Reading a binder swap by swap on a helix-turn-helix domain

The target is a helix-turn-helix domain protein from Luteitalea pratensis, a member of a fold family best known for binding DNA. The site chosen on it poses a mixed chemical problem. Aromatic and greasy side chains lie close to several positive charges, with a lone acid at one edge. A binder has to cover the greasy parts with nonpolar groups, yet also answer the charges that surround them. The binder here is a small protein of 78 residues, and its first two helices do nearly all the touching.

Target sequence: MLDAGAPGLDLSRRFALSEAEAAQYLGMSRAWLKKARTARFRAAIDAPPFVQAGARRVVYRRRDLEDWVQAHVSKQC
Starting binder sequence: SPQDEVLEATARAHEELKAKFPEGSPEFKRLKAAAQREFGRVVLRIAGMPRSRSYRRRARRLARRQARRFRRLLREAQ

The predicted pose of the binder on its target:
């Protein structure tokens, strides 16, 4: 079975990523992303941006994650 | 994990900033932005590391360096 779930390279075909897909794309764990969204850590960090898609469901927009990565890589000139 | 350490160190630095400065002050805004930039840079660098035999040592080194930079930022702000 062909798994086309490789993040980063196939993102042009996906508007929004699940938490698991975003974790894979960023090189983090799902647990880390969950922590990053909690009130304590959200207040402290520039967390990866997300959209609340339901009571217990979040999605990550591909473009927002790309912008987030660029903002933290490019500013280190 | 090293990425959890980075998250915790950033949260601790933020709590100390709030204790020292009004959130509307230019010092708070500047130092919060600097801490958030360092957080993102370090966590992404760790995320991009090959998961080789040296990964944990290298990642921990970056996390400890970040914690030291936060302590310096907070010290120089007083």
């Amino acid at each position: 079975m062909l798994d086309a779930g490789a993040p980063g390279l196939d993102l042009s075909r996906r508007f929004a990523l699940s938490e698991a897909e975003a974790a894979q794309y960023l090189g983090m764990s799902r647990a880390w992303l969950k922590k990053a969204r909690t009130a304590r850590f959200r207040a402290a960090i520039d967390a990866p941006p997300f959209v609340q898609a339901g009571a217990r469901r979040v999605v990550y927009r591909r473009r927002d994650l790309e912008d987030w990565v660029q903002a933290h890589v490019s500013k280190q000139c | 994990s090293p990425q959890d350490e980075v998250l915790e160190a950033t949260a601790r630095a933020h709590e100390e900033l709030k204790a020292k400065f009004p959130e509307g002050s230019p010092e708070f805004k500047r130092l919060k932005a600097a801490a958030q930039r360092e957080f993102g840079r370090v966590v992404l660098r760790i995320a991009g590391m090959p998961r080789s035999r040296s990964y944990r040592r290298r990642a921990r080194r970056l996390a400890r360096r970040q914690a030291r930079r936060f302590r310096r930022l907070l010290r120089e702000a007083q």

On the target, W32, F41, I45, W68 and V69 supply much of the greasy surface, K35, R40 and R42 the positive charge, and D46 the acid. Every structure and every outcome below is a computed estimate, not a measurement, and only experiments could confirm it. Each step makes two swaps in the working design, which changes only when a step comes out ahead.

The first step makes D4E and L44N in the starting binder. D4, on helix 1, forms a salt bridge with target K35, while L44, on helix 2, rests against target W68 and V69. Predicted affinity falls steeply, so the starting binder remains the working design. E4 keeps the salt bridge, but N44 has no steady contact with the target. The likely reason is that polar asparagine is a poor replacement for leucine beside a greasy surface.

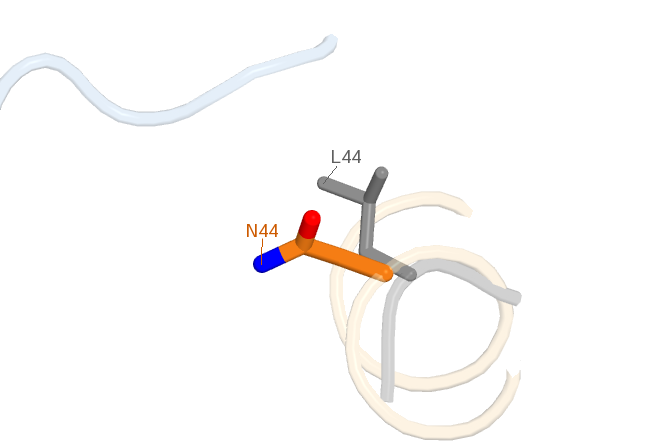
Close-up of L44N, with the old side chain in gray and the new one in orange; the target would be blue, but none of its residues is close enough to be drawn. In every panel, a dashed line is a polar contact in that particular model; the text goes by what most predictions agree on, which may be fewer bonds.

The next step makes L7M and R51N. L7, on helix 1, sits among target W32, K35, F41 and I45, and R51, in a loop, only grazes G27. Computed binding is about level, and the working design stays unchanged. M7 keeps all of L7's neighbors and adds A36, while N51 touches nothing steadily. Methionine is also nonpolar and close to leucine in size, which probably explains why so little changes.

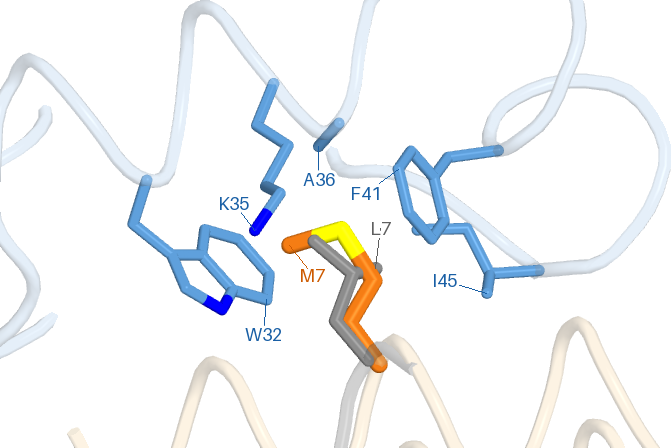
Close-up of L7M beside target W32, K35, A36, F41 and I45.

Now come Q36R and G40P, both on helix 2. Q36 lies against target I45 and D46, and G40 makes only slight contact with H72. This pair comes out ahead in the prediction, and the binder carrying R36 and P40 becomes the working design. The R36 side chain forms a salt bridge with D46 and hydrogen bonds to the backbone of R42 and I45, while P40 reaches I45, D46, W68 and H72. A positive charge facing the target's acid plausibly helps, though the two swaps cannot be told apart.

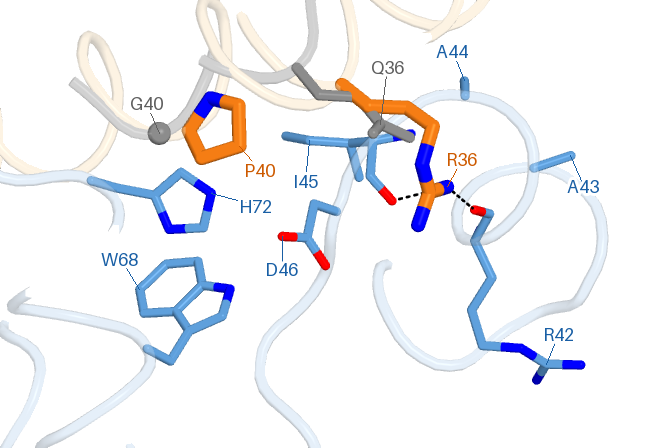
Close-up of Q36R and G40P, with target R42, A43, A44, I45, D46, W68 and H72.

P40Q and L44T follow. P40 has the four neighbors just described, and L44 now touches target H72 as well as W68 and V69. The pair is expected to reduce affinity by a large margin, and P40 and L44 stay. Q40 keeps W68 and H72 and hydrogen bonds to the backbone of W68, but T44 merely brushes W68. Threonine is smaller and more polar than leucine, so it probably covers this greasy patch less well.

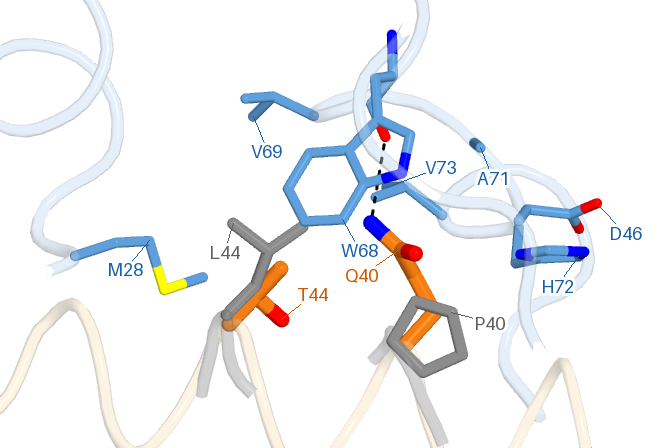
Close-up of P40Q and L44T, with target M28, D46, W68, V69, A71, H72 and V73.

The next swaps, D4W and T10E, are both on helix 1. D4 holds its salt bridge with target K35, and T10 lies against A44 and I45. Computed binding goes down sharply, and the working design is kept. W4 still rests on K35 but without the salt bridge, and E10 keeps I45 while losing A44. A negative charge may sit poorly beside these two nonpolar residues, although D4W could account for some or all of the drop.

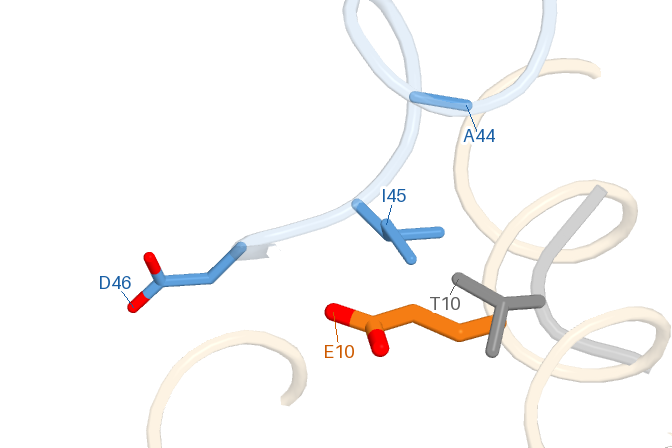
Close-up of T10E near target A44, I45 and D46.

K32E and L44H, on helix 2, are tried together. K32 has only a fleeting contact with target A43, whereas L44 covers W68, V69 and H72. The result falls far behind in the prediction, and neither swap is carried forward. The model finds no placement it trusts for this variant, so there are no new contacts to read. One plausible factor is that histidine is more polar than the leucine it replaces.

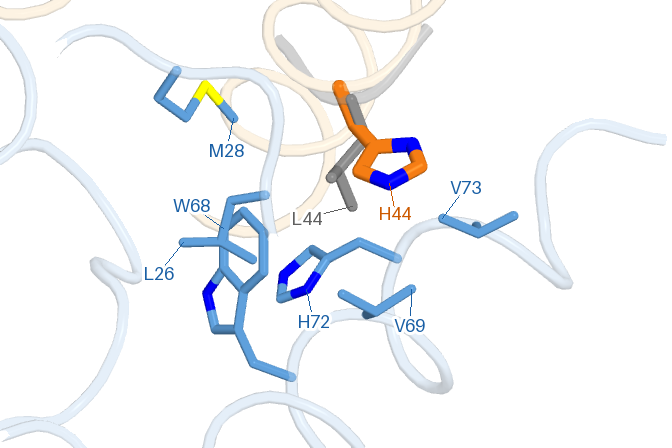
Close-up of L44H, with target L26, M28, W68, V69, H72 and V73.

On helix 1, the step makes E8D and A11V. E8 pairs with target R40 and touches F41, and A11 also sits against F41. Predicted affinity drops heavily, leaving the working design as it was. D8 switches its salt bridge to K35, D4 loses its own bridge to that lysine, and V11 touches both R40 and F41. Valine's extra bulk may disturb a snug spot, but this step alone cannot separate it from E8D.

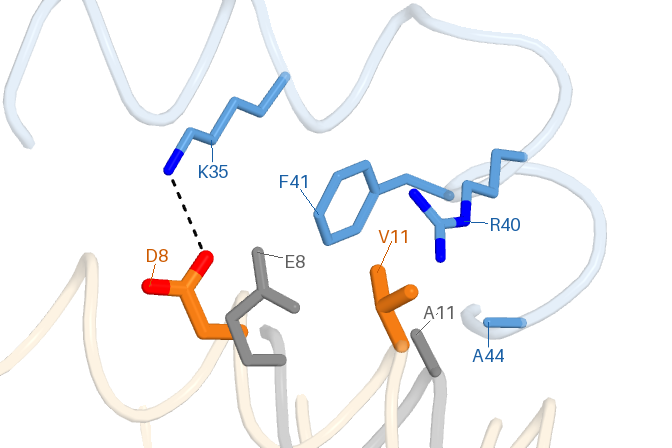
Close-up of E8D and A11V, with target K35, R40, F41 and A44.

P40A, on helix 2, is paired with Q66R, on helix 3. P40 touches target I45, D46, W68 and H72, while Q66 has no steady contact at all. Computed binding goes up, and the binder with A40 and R66 takes over as the working design. A40 keeps only D46 and H72, R66 still touches nothing, and R36 gains A43 and A44 while losing its hydrogen bond to I45. The contacts do not explain the gain.

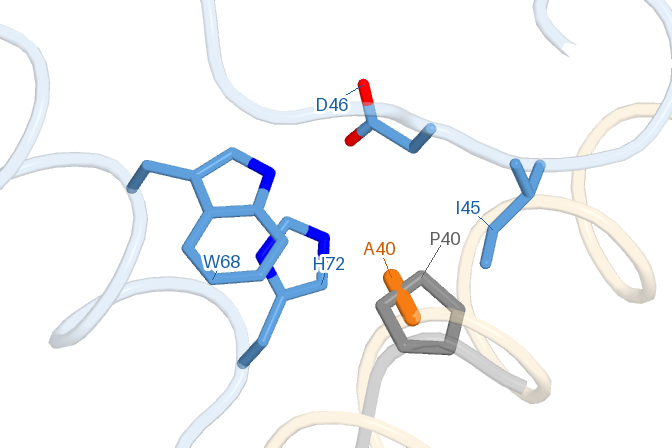
Close-up of P40A, with target I45, D46, W68 and H72.

Q3L and R36W come next. The Q3 side chain hydrogen bonds to the backbone of target G27, and Q3's own backbone bonds to W32. R36 holds its salt bridge with D46, a backbone-to-backbone hydrogen bond to the same residue, a side-chain bond to the backbone of R42, and contacts from A43 to D46. The pair is expected to reduce affinity greatly, so Q3 and R36 remain. L3 loses the G27 bond but touches W32, and W36 rests on A44, I45 and D46 with the salt bridge gone. A large, mostly nonpolar ring may suit the space between R42 and D46 poorly.

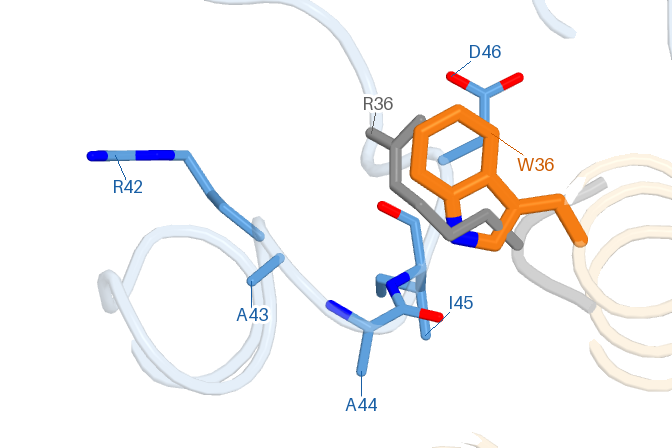
Close-up of R36W, with target R42, A43, A44, I45 and D46.

F39L and A40G are neighbors on helix 2. F39 rests on target I45, and A40 touches D46 and H72. The variant lands far behind in the prediction, and the working design does not move. L39 keeps I45 and adds H72, G40 just skims H72, and R36 loses several contacts. Both swaps remove nonpolar bulk, which may weaken the cover here.

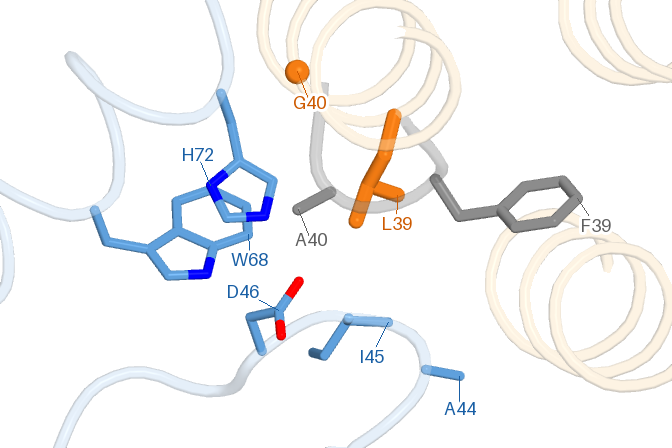
Close-up of F39L and A40G, with target A44, I45, D46, W68 and H72.

The next pair is L44R and R51N. L44 now covers target W68, V69, H72 and V73, and R51 still only grazes G27. Predicted affinity plunges, and both original residues are kept. No trustworthy placement emerges, so the new contacts are unknown. R51N was harmless alongside L7M in the starting binder, so suspicion falls on L44R, which brings a charge to a mostly greasy patch.

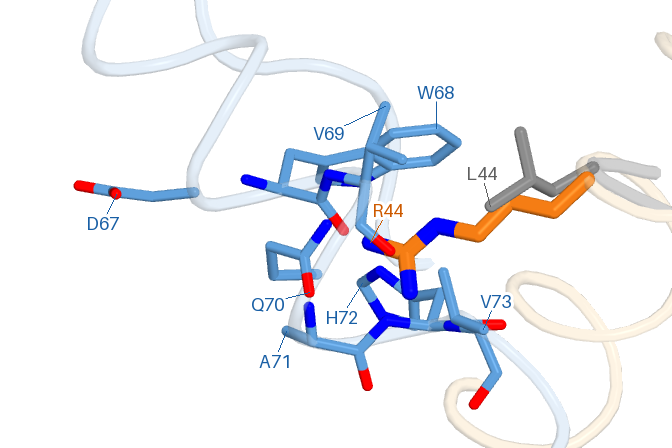
Close-up of L44R, with target D67, W68, V69, Q70, A71, H72 and V73.

R36I and L44M are both on helix 2. R36 has its salt bridge and hydrogen bonds around target R42 and D46, and L44 its four neighbors from W68 to V73. Computed binding falls a long way, and the swaps are dropped. I36 touches I45, D46 and H72 without R36's polar links, and M44 keeps only V73. Losing the cover over W68, V69 and H72 is a plausible cause, though R36I may contribute.

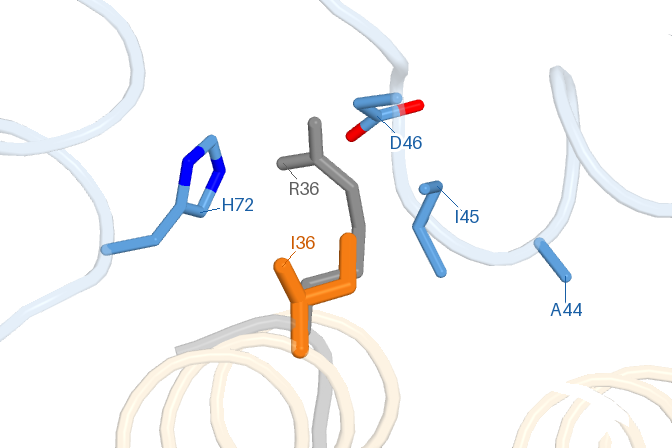
Close-up of R36I, with target A44, I45, D46 and H72.

L44A and R45V change adjacent residues. L44 has the same four target neighbors, and R45 barely meets S74. The pair comes out far behind in the prediction, so the working design stands. A44 reaches only W68 and H72, and V45 has no steady contact. Alanine is nonpolar like leucine but smaller, which suggests that size matters here as well as greasiness.

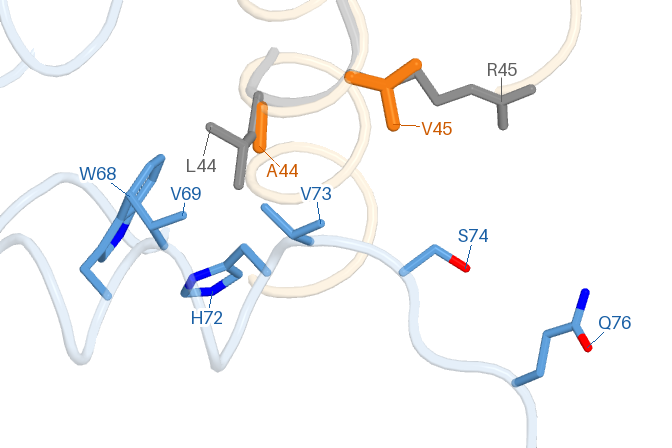
Close-up of L44A and R45V, with target W68, V69, H72, V73, S74 and Q76.

T10A, on helix 1, is made with R36E, on helix 2. T10 touches target A44 and I45, and R36 has its salt bridge with D46 and its bond to the backbone of R42. Predicted affinity rises, and the binder with A10 and E36 becomes the working design. A10 keeps A44 only. E36 keeps I45, D46 and the backbone-to-backbone bond, but loses the salt bridge, while the H14 side chain gains a hydrogen bond to the backbone of A43. An acid beside D46 would not be an obvious improvement, and the contacts leave the gain unexplained.

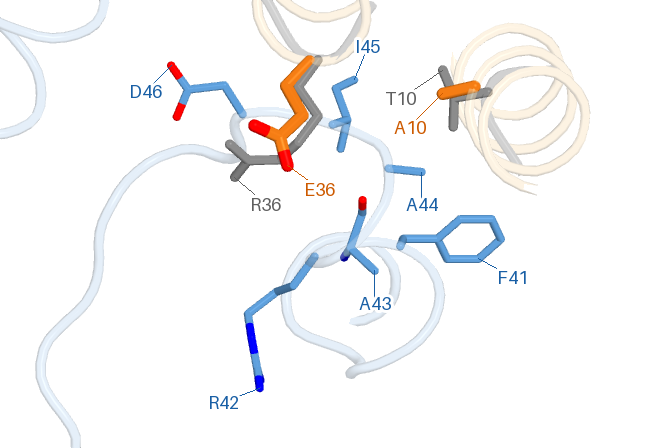
Close-up of T10A and R36E, with target F41, R42, A43, A44, I45 and D46.

E8S and A40Q follow. E8 pairs with target R40 and touches F41, and A40 lies against D46 and H72. The prediction is much weaker binding, and E8 and A40 stay. S8 hardly reaches F41 and has no salt bridge, while Q40 rests on W68 and H72. Glutamine at position 40 has now appeared in two steps that fell far behind, so a longer polar side chain may suit the spot less than alanine, but each time it had a partner swap.

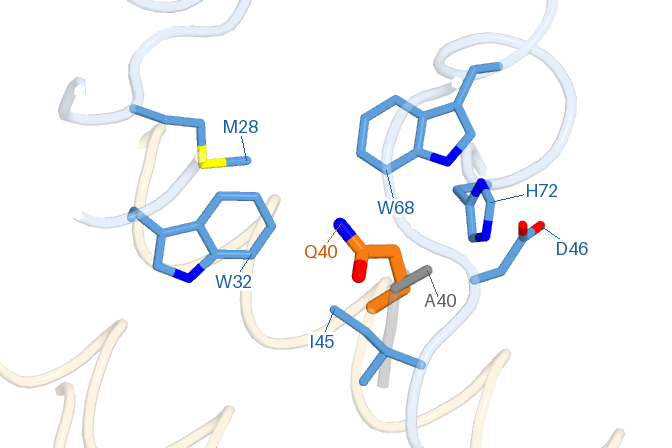
Close-up of A40Q, with target M28, W32, I45, D46, W68 and H72.

A10I and R41I put isoleucine on both helices. A10 touches target A44, and R41 rests against H72. Computed binding goes down by a wide margin, and the working design is retained. The model offers no reliable placement for either new side chain. Isoleucine is much bulkier than alanine, so crowding at position 10 is possible, but R41I may matter just as much.

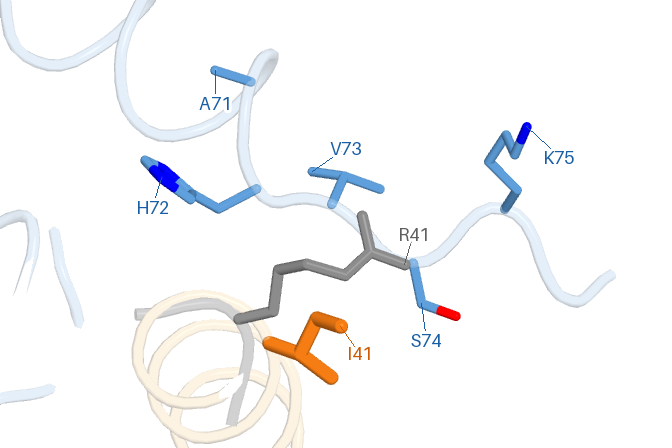
Close-up of R41I, with target A71, H72, V73, S74 and K75.

D4L and E8D both alter acids on helix 1. D4 forms a salt bridge with target K35, and E8 forms one with R40 while touching F41. The outcome is roughly even in the prediction, and the working design is left alone. L4 rests on W32 instead, and D8 only skims F41, so both salt bridges are gone. A new greasy contact with W32 may offset some of that loss.

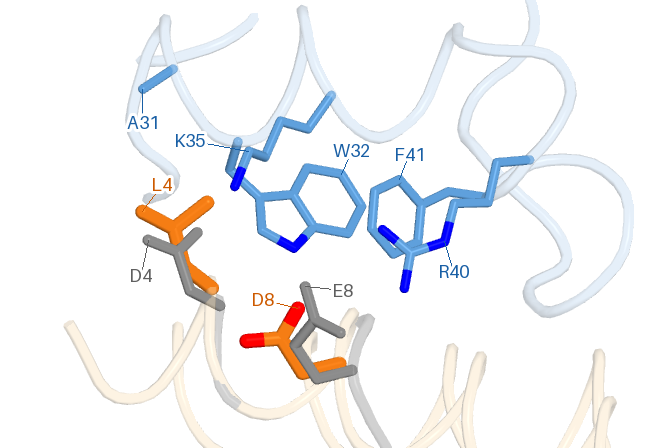
Close-up of D4L and E8D, with target A31, W32, K35, R40 and F41.

L7R and A10P are made on helix 1. L7 is buried among target W32, K35, A36, F41 and I45, and A10 touches A44. Predicted affinity collapses, and L7 and A10 are kept. Again no placement can be trusted. Arginine brings a positive charge near K35 and gives up leucine's greasy character, a likely problem, though A10P cannot be cleared.

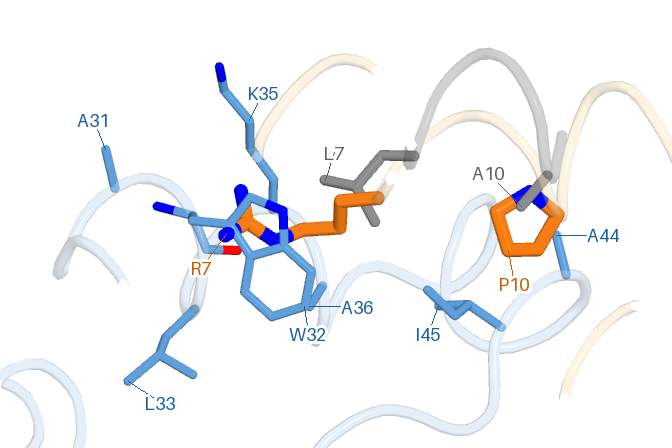
Close-up of L7R and A10P, with target A31, W32, L33, K35, A36, A44 and I45.

The best design overall is therefore the one carrying T10A, Q36E, G40A and Q66R relative to the start. Its computed binding is far better than the starting binder's, and its interface is predicted with confidence.

Final binder sequence: SPQDEVLEAAARAHEELKAKFPEGSPEFKRLKAAAEREFARVVLRIAGMPRSRSYRRRARRLARRRARRFRRLLREAQ

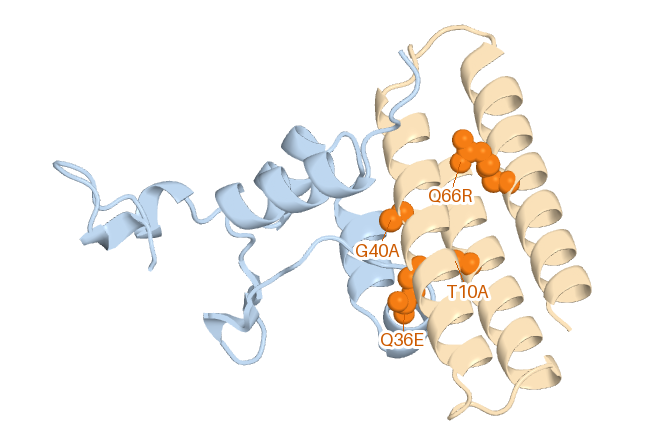
The whole final complex, with the target in pale blue, the binder in pale orange, and the side chains at positions 10, 36, 40 and 66 that differ from the start shown as orange spheres.

What this target wants, as far as the predictions go, is a greasy core with polar groups around it. At position 44 they favor leucine, which covers target W68, V69, H72 and V73. Asparagine, threonine, histidine, arginine, methionine and alanine all appear in steps that fall far behind, always with a partner swap. Position 7 calls for a nonpolar side chain of leucine's size: methionine does about as well, while arginine appears in a failed pair.

Position 10 seems to want something small. Alanine is in the final design, whereas glutamate, isoleucine and proline all sit in losing pairs. Alanine also looks best at position 40, with glycine and glutamine less promising. At position 36, arginine and then glutamate arrive in steps that gain, while tryptophan and isoleucine arrive in steps that lose. That favors a charged side chain over a greasy one, without settling which charge is better or why.

The acids at positions 4 and 8 can pair with target K35 and R40, but the near-even result for D4L with E8D suggests that these salt bridges are not strictly required. Keeping Q3, A11, F39 and R41 is the cautious choice, since each was changed only once, in a pair that lost. Above all, the predictions advise against putting polar or charged groups over the W68 patch, or trimming the leucine that covers it.